Student: The target is a response regulator from Sphingomonas: MTSSRPAALIVDDQPFIGMVASDILTESGFQTYHAYDARDAAAVLDEHPEIEVVVTEAQLPGDVNGLELCRQVSQLRPDVQLVLTSSDHDLQFTDVPEGARVLHKPYASGELKDVVGASDELEQV

The starting minibinder is: SNSTYVDKFAQDVIKLMYPKIKDLKSEEEVYNAFYEYLKEVAPDILVDEDLKRAARILAKRYLQQ

A model of the two together, with the target as the first chain:
């Protein structure tokens, strides 16, 4: 069963970030899901077609990092908006899929909201 | 059940803090206790606005039972 609300998936092994990002995206009108790593994220994406946004940390535990997760999602679910977050100022984004957005940590709540594009078009609510 | 690991984290923080917060009388006092804790453990992860947000989330969760 698909919810009428759009959904976002937050992929980050740090629960502080998961907790804060979830609250921010809920304010933007999303229901939220969480995954600890890319394998958990893939399972959640498979279960929840209502997910329209993935916000993922670039460095994740396990064999698949956030950059590779973004590549996989862009191929399997090209309709999903990708947001890649990273604390690495020297990270080269040569492998970032076209259309993906990048946020450098630490980011303000307004930066996340602006990237997912919810505020200006949803004023009528 | 879409926030399980985050929910467990929040429960663990509340449990850890319980000796310090169990006798506090107001939401503001509980919030301040969580905020001070988060400033010590996560200063490089979140900007201060988001530390305050996390403290409000934890305080609300604790007070709602």
């Amino acid at each position: 069963m698909t919810s009428s609300r759009p959904a976002a998936l937050i992929v980050d092994d740090q629960p502080f970030i998961g907790m804060v990002a979830s609250d921010i995206l809920t304010e933007s009108g999303f229901q939220t899901y969480h995954a600890y790593d890319a394998r958990d994220a893939a399972a959640v994406l498979d279960e929840h077609p209502e997910i329209e946004v993935v916000v993922t940390e670039a460095q994740l535990p396990g064999d698949v990092n956030g950059l590779e997760l973004c590549r996989q999602v862009s191929q399997l679910r090209p309709d999903v908006q990708l947001v890649l977050t990273s604390s690495d100022h020297d990270l080269q984004f040569t492998d970032v899929p076209e259309g993906a957005r990048v946020l450098h940590k630490p980011y303000a709540s307004g930066e996340l909201k602006d990237v997912v594009g919810a505020s200006d078009e949803l004023e009528q609510v | 059940s879409n926030s399980t690991y985050v929910d467990k984290f929040a429960q663990d923080v509340i449990k850890l803090m319980y000796p310090k917060i169990k006798d506090l009388k107001s939401e503001e006092e509980v919030y301040n206790a969580f905020y001070e804790y988060l400033k010590e453990v996560a200063p490089d992860i979140l900007v201060d606005e988001d530390l305050k947000r996390a403290a409000r989330i934890l305080a609300k969760r604790y007070l709602q039972q």

Tutor: Every structure and binding outcome here comes from prediction, not measurement.

Student: What does Leu38Tyr do? In binder helix 2, the leucine touches target Phe16.

Tutor: Predicted binding is weaker. Tyrosine reaches target Phe16 and Val20, but the binder shifts, and its Tyr5 loses a hydrogen bond to target Asp12. The ring is probably too bulky here.

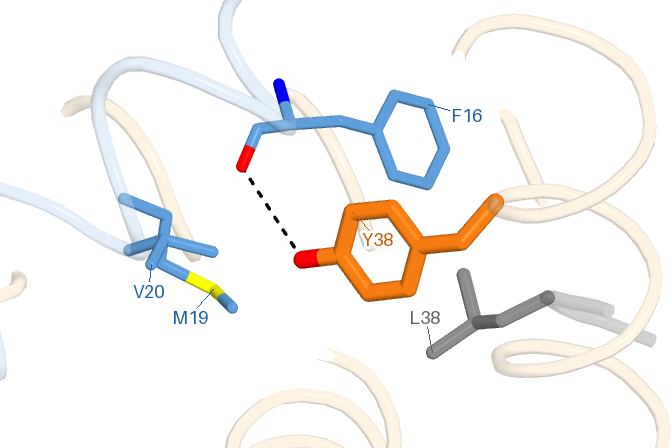
Leu38Tyr near target Phe16, Met19 and Val20, with the old side chain gray, the new orange and target residues blue. Throughout, dashed lines are the polar contacts of just the one model drawn; the discussion ignores those that don't recur across predictions.

Student: And Arg53Met? This helix 3 arginine lies against target Val20 and Ile24 and forms salt bridges with Asp23 and Glu27.

Tutor: It ranks far worse, and the binder cannot be placed reliably. Methionine is uncharged, so losing the salt bridges is the likely cause.

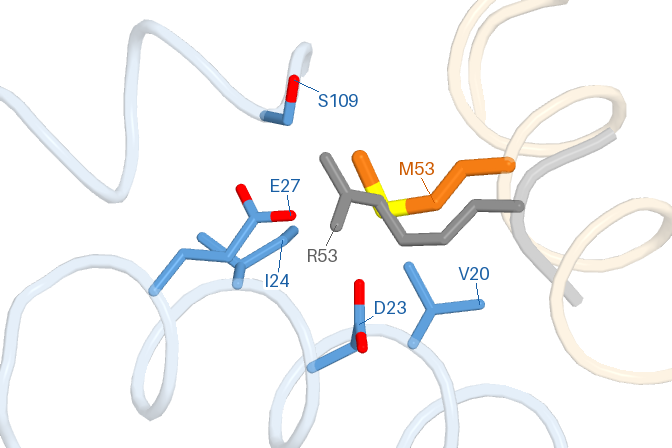
Arg53Met beside target Val20, Asp23, Ile24 and Glu27.

Student: What about Val6Gln in helix 1, where valine meets target Gly18, Met19 and His34?

Tutor: Predicted affinity falls. Glutamine finds no lasting contact and the binder shifts, suggesting that a long polar side chain fits this patch poorly.

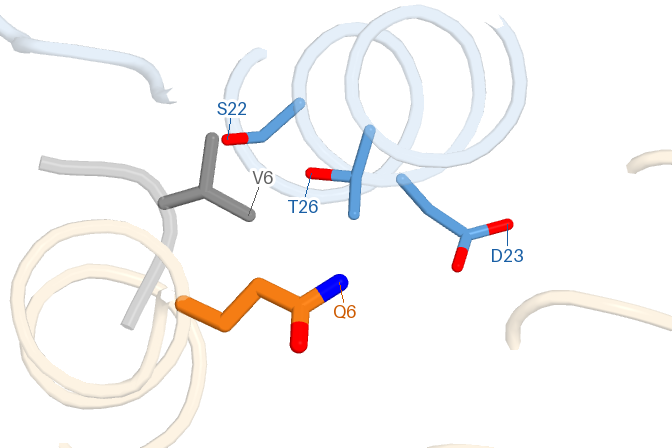
Val6Gln near target Ser22, Asp23 and Thr26, with the old binder overlaid on the new pose.

Student: Val47, in the loop before helix 3, touches target Pro106. How does Val47Ile fare?

Tutor: Predicted binding is stronger, and this variant becomes the working design. Isoleucine still touches Pro106, while binder Pro43 and Ala54 gain contact with target Phe16. The extra carbon may seat the loop better.

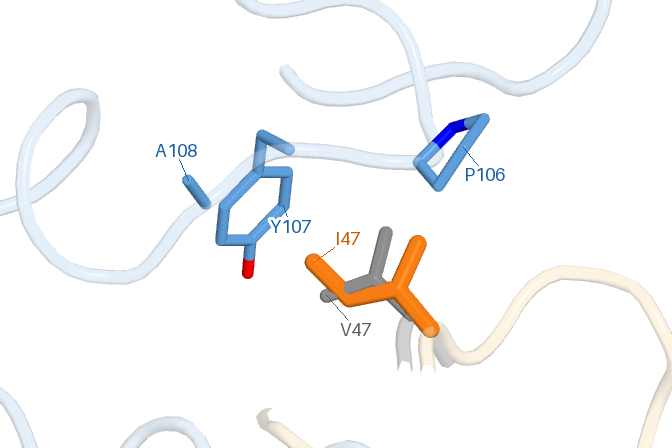
Val47Ile beside target Pro106, Tyr107 and Ala108.

Student: Its loop neighbor Leu46 rests on target Phe16. What happens with Leu46Val?

Tutor: Predicted affinity falls sharply. The binder sits differently, with valine against target Val20 and Tyr107. A shorter side chain, branched next to the backbone, may not support the earlier arrangement.

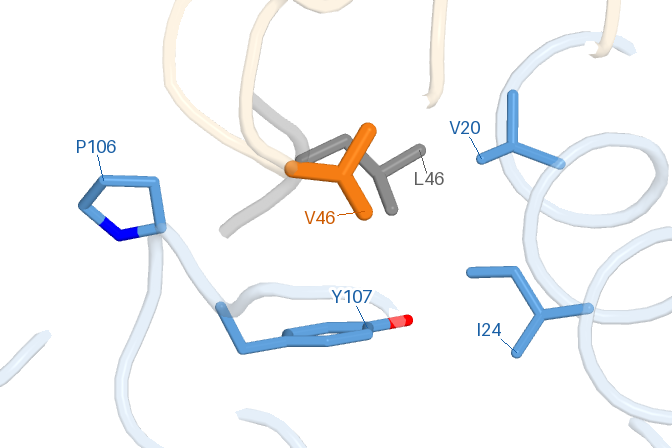
Leu46Val near target Val20 and Tyr107, with the old binder overlaid on the new pose.

Student: And Glu49Leu? The helix 3 glutamate hydrogen-bonds to the backbone and side chain of target Ser109.

Tutor: That ranks far worse. Leucine only grazes Ser109, and binder Arg56 loses its salt bridge to target Asp23. This position seems to prefer a polar residue.

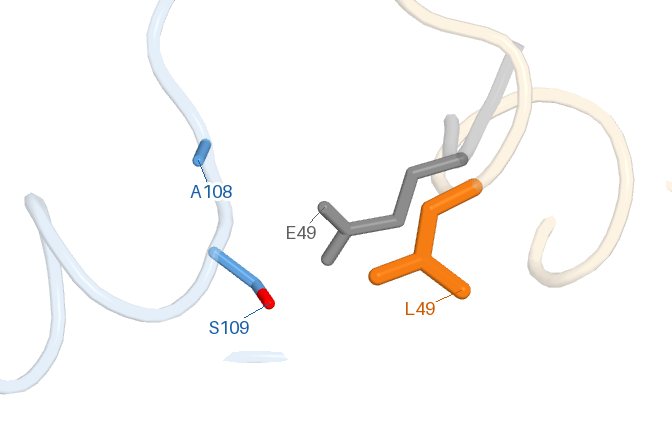
Glu49Leu beside target Ala108 and Ser109.

Student: Back at the loop leucine on target Phe16, what does Leu46Ile do?

Tutor: Predicted binding is much weaker. Isoleucine touches target Phe16 and Ile17, but binder Ile45 loses Ile17, and helix 3 loses contacts with target Val20 and Asp23. As with valine, branching near the backbone may disturb the loop.

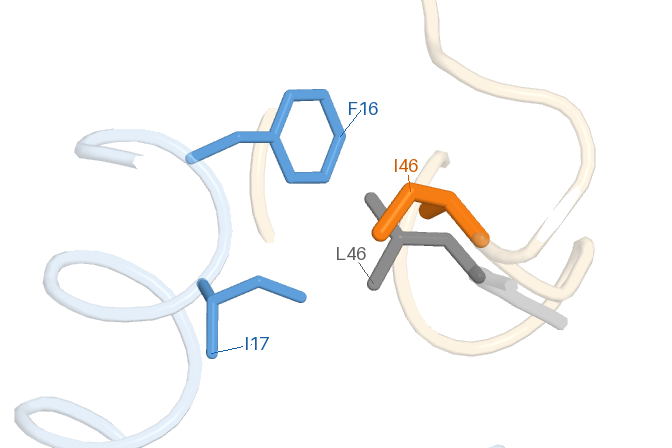
Leu46Ile next to target Phe16 and Ile17.

Student: Ala42 in that loop also touches target Phe16. How about Ala42Val?

Tutor: It is expected to reduce affinity greatly. Valine keeps the contact, but binder Pro43 leaves Phe16 and binder Tyr5 loses its hydrogen bond to target Ala35. There is probably little spare room.

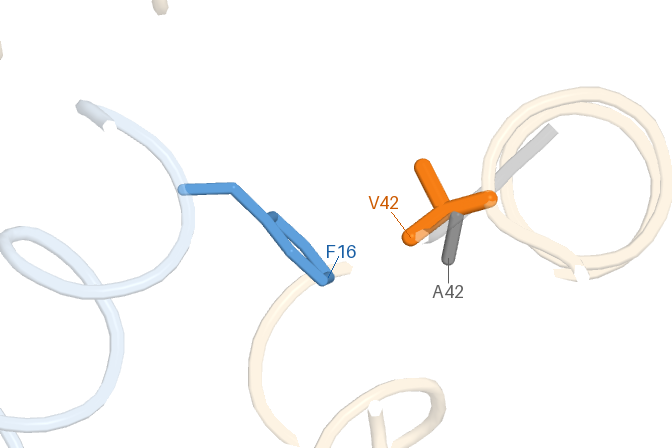
Ala42Val beside target Phe16.

Student: What of Ser3His, near the binder's N-terminus, where serine touches target His34?

Tutor: The variant ranks worse. Histidine holds no steady contact, and binder Pro43 and Ala54 come away from target Phe16. Perhaps the ring cannot fit where serine does.

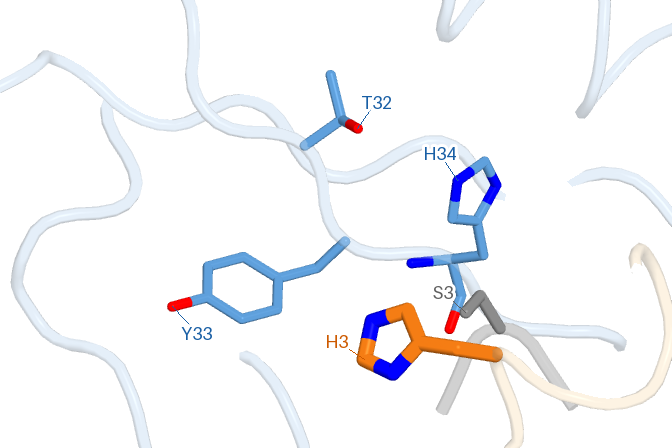
Ser3His near target Thr32, Tyr33 and His34.

Student: And Val6Ser? In the working design, this valine contacts target Pro15, Met19 and His34.

Tutor: Predicted affinity drops steeply. Serine touches target Gly18, Met19 and His34, adding a backbone hydrogen bond to His34, but binder Tyr5 loses its bonds to target Asp12 and Ala35. Valine's compact nonpolar shape may help position that tyrosine.

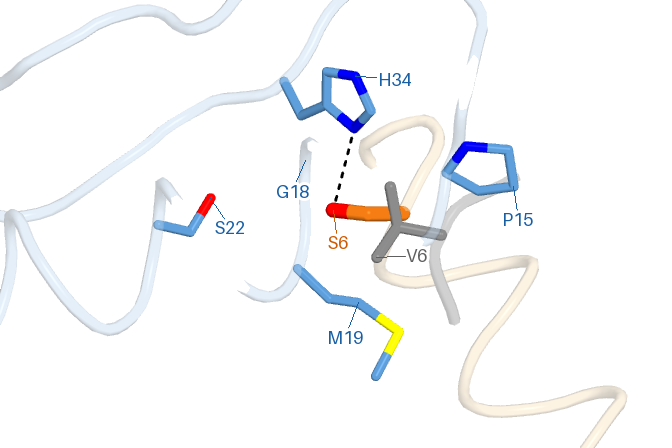
Val6Ser among target Pro15, Gly18, Met19 and His34.

Student: What does Ile47Ser do at the loop's contact with target Pro106?

Tutor: Binding is predicted to be weaker. Serine still meets Pro106, but contacts elsewhere go, including binder Arg56's salt bridge. A small polar group probably supports the loop less well.

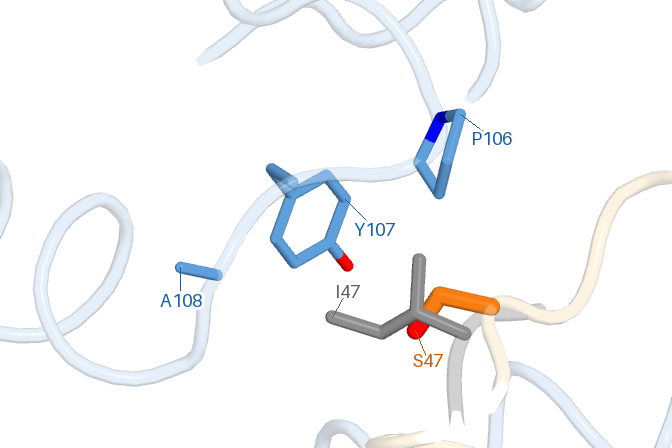
Ile47Ser beside target Pro106, Tyr107 and Ala108.

Student: How about Glu49Asp, shortening the side chain that bonds to target Ser109?

Tutor: It ranks about the same, and Glu49 stays. Aspartate makes no persistent target contact, so those hydrogen bonds look dispensable. Given the leucine result, polarity or negative charge may matter more.

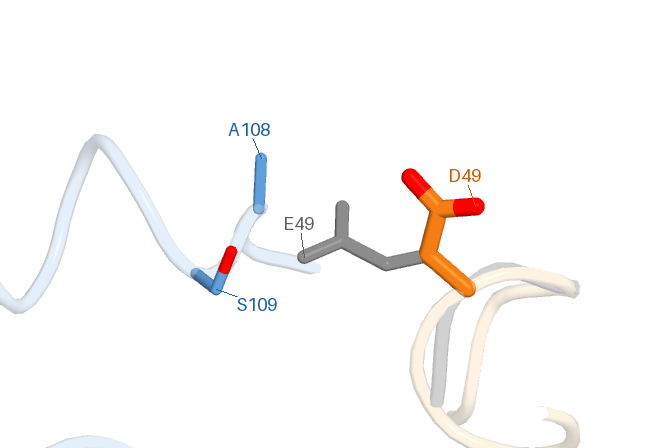
Glu49Asp near target Ala108 and Ser109.

Student: And Arg53Pro, replacing the arginine paired with target Asp23 and Glu27?

Tutor: Predicted binding is far weaker, with no dependable placement of the binder. Like methionine, proline removes the charge, and it may also distort helix 3.

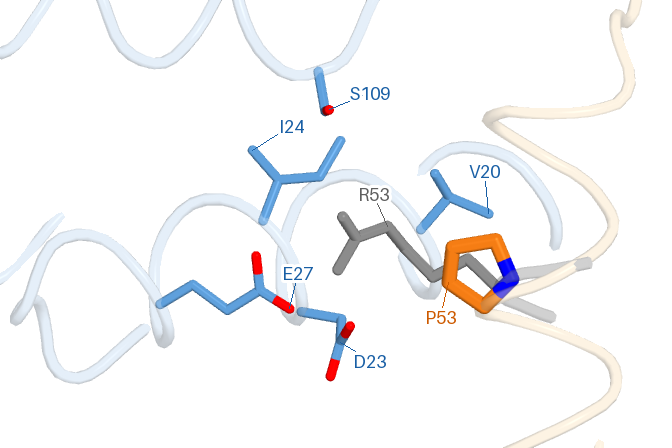
Arg53Pro overlaid on the earlier design's pose, near target Val20, Asp23 and Glu27.

Student: Ala10 in helix 1 just brushes target Met19. What about Ala10Val?

Tutor: Predicted affinity is essentially unchanged, so alanine stays. Valine also only skims Met19, suggesting a peripheral position. Binder Asn2 gains target Val44, while binder Leu58 loses Met19.

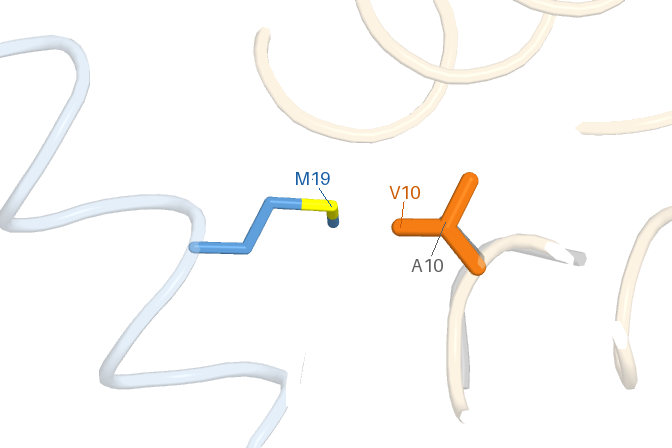
Ala10Val near target Met19.

Student: Asp50 in helix 3 lies against target Val20. How does Asp50Val do?

Tutor: It ranks worse. Valine keeps that contact, but binder Arg53 loses its own with Val20. Simply making this position nonpolar apparently does not help.

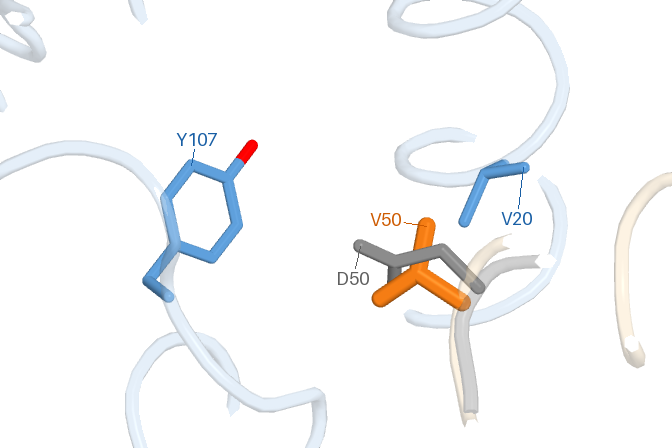
Asp50Val beside target Val20 and Tyr107.

Student: And Asp50Asn, at the same contact with target Val20?

Tutor: This substitution is expected to enhance affinity, and it joins the working design. Asparagine keeps Val20 and hydrogen-bonds to the backbone of target Tyr107, while binder Leu46 moves from target Phe16 to Val20. The amide can donate a hydrogen bond, unlike the aspartate or valine side chain, which may explain the gain.

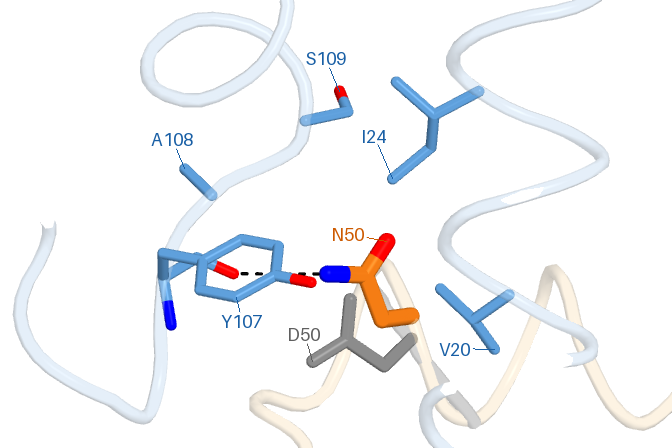
Asp50Asn among target Val20, Tyr107 and Ala108.

Student: Ile47 now touches target Pro106 and Ala108. What happens with Ile47Pro?

Tutor: The variant ranks far worse. Proline retains only Pro106, and binder Leu46 loses target Val20. Its ring probably restricts the loop and lacks isoleucine's reach.

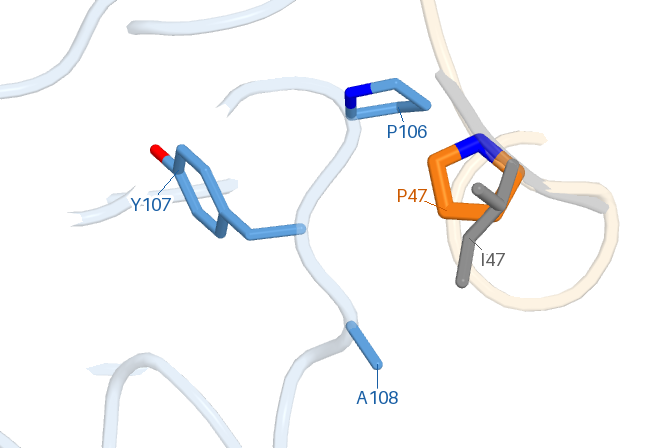
Ile47Pro beside target Pro106, Tyr107 and Ala108.

Student: What about Phe9His in helix 1, where phenylalanine meets target Pro15 and Phe16?

Tutor: Predicted affinity rises, and the working design takes His9. Histidine keeps the same partners, and binder Val13 now reaches Phe16. The smaller ring may let the helix settle closer.

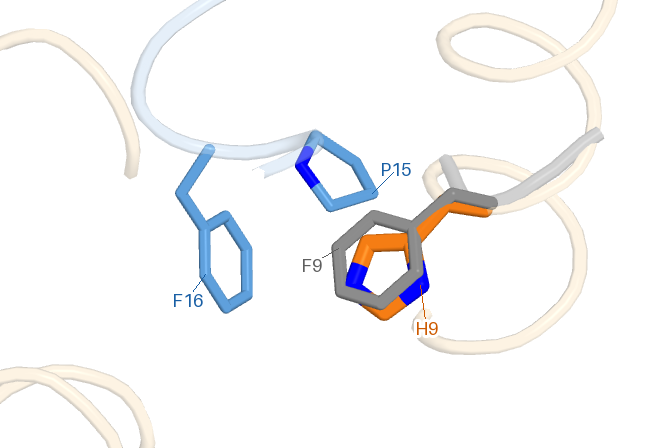
Phe9His against target Pro15 and Phe16.

Student: And Tyr5Gln? This helix 1 tyrosine bonds to the backbone of target Asp12 and touches Pro15, His34, Ala35 and Tyr36.

Tutor: Predicted binding weakens. Glutamine keeps only target Tyr36, presumably lacking the ring's breadth and the hydroxyl's reach.

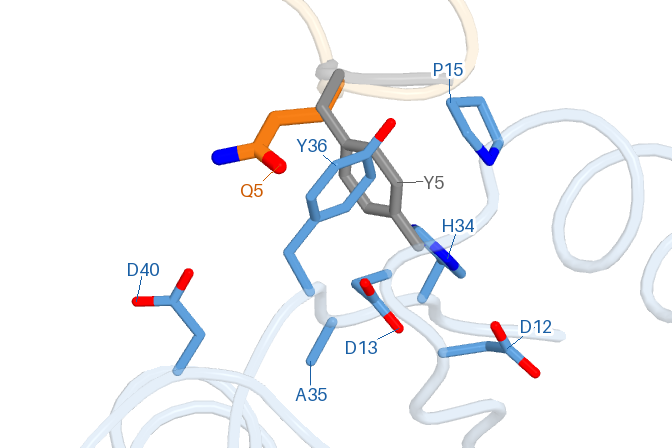
Tyr5Gln among target Asp12, Pro15, His34, Ala35 and Tyr36.

Student: Which design is best overall?

Tutor: Val47Ile + Asp50Asn + Phe9His, which ranks far better than the start and has a confidently predicted interface: SNSTYVDKHAQDVIKLMYPKIKDLKSEEEVYNAFYEYLKEVAPDILIDENLKRAARILAKRYLQQ

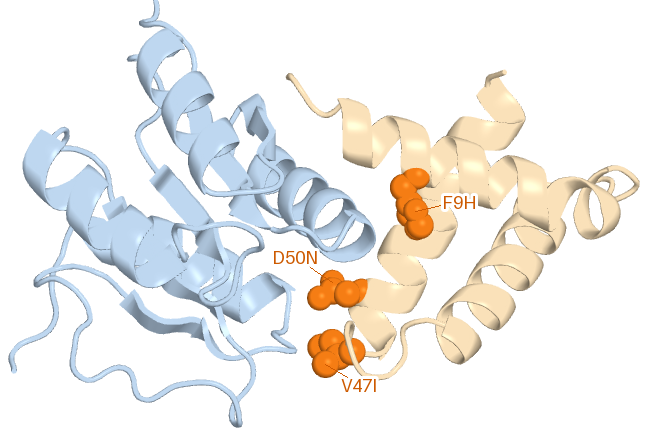
The final complex, with the target pale blue, the binder pale orange and the changed side chains as orange spheres.

Student: So what does this target want from a binder?

Tutor: The predictions favor a mostly nonpolar cradle around target Phe16, made of binder His9, Val13, Leu38, Val41 and Ala42. Nearby, they favor tyrosine at binder position 5 to reach the backbone of target Asp12, with valine at 6 and a small serine at 3 against target His34.

In the binder's loop, they prefer leucine at 46 against target Val20, and isoleucine at 47 along target Pro106 to Ala108. In helix 3, they favor an acidic residue at 49, asparagine at 50 for the backbone of target Tyr107, and arginine at 53 for target Asp23 and Glu27.

They disfavor extra bulk at binder positions 3, 38 and 42, polar replacements at 6, branching near the backbone at 46, serine or proline at 47, nonpolar replacements at 49 and 50, and losing the ring at 5 or the positive charge at 53.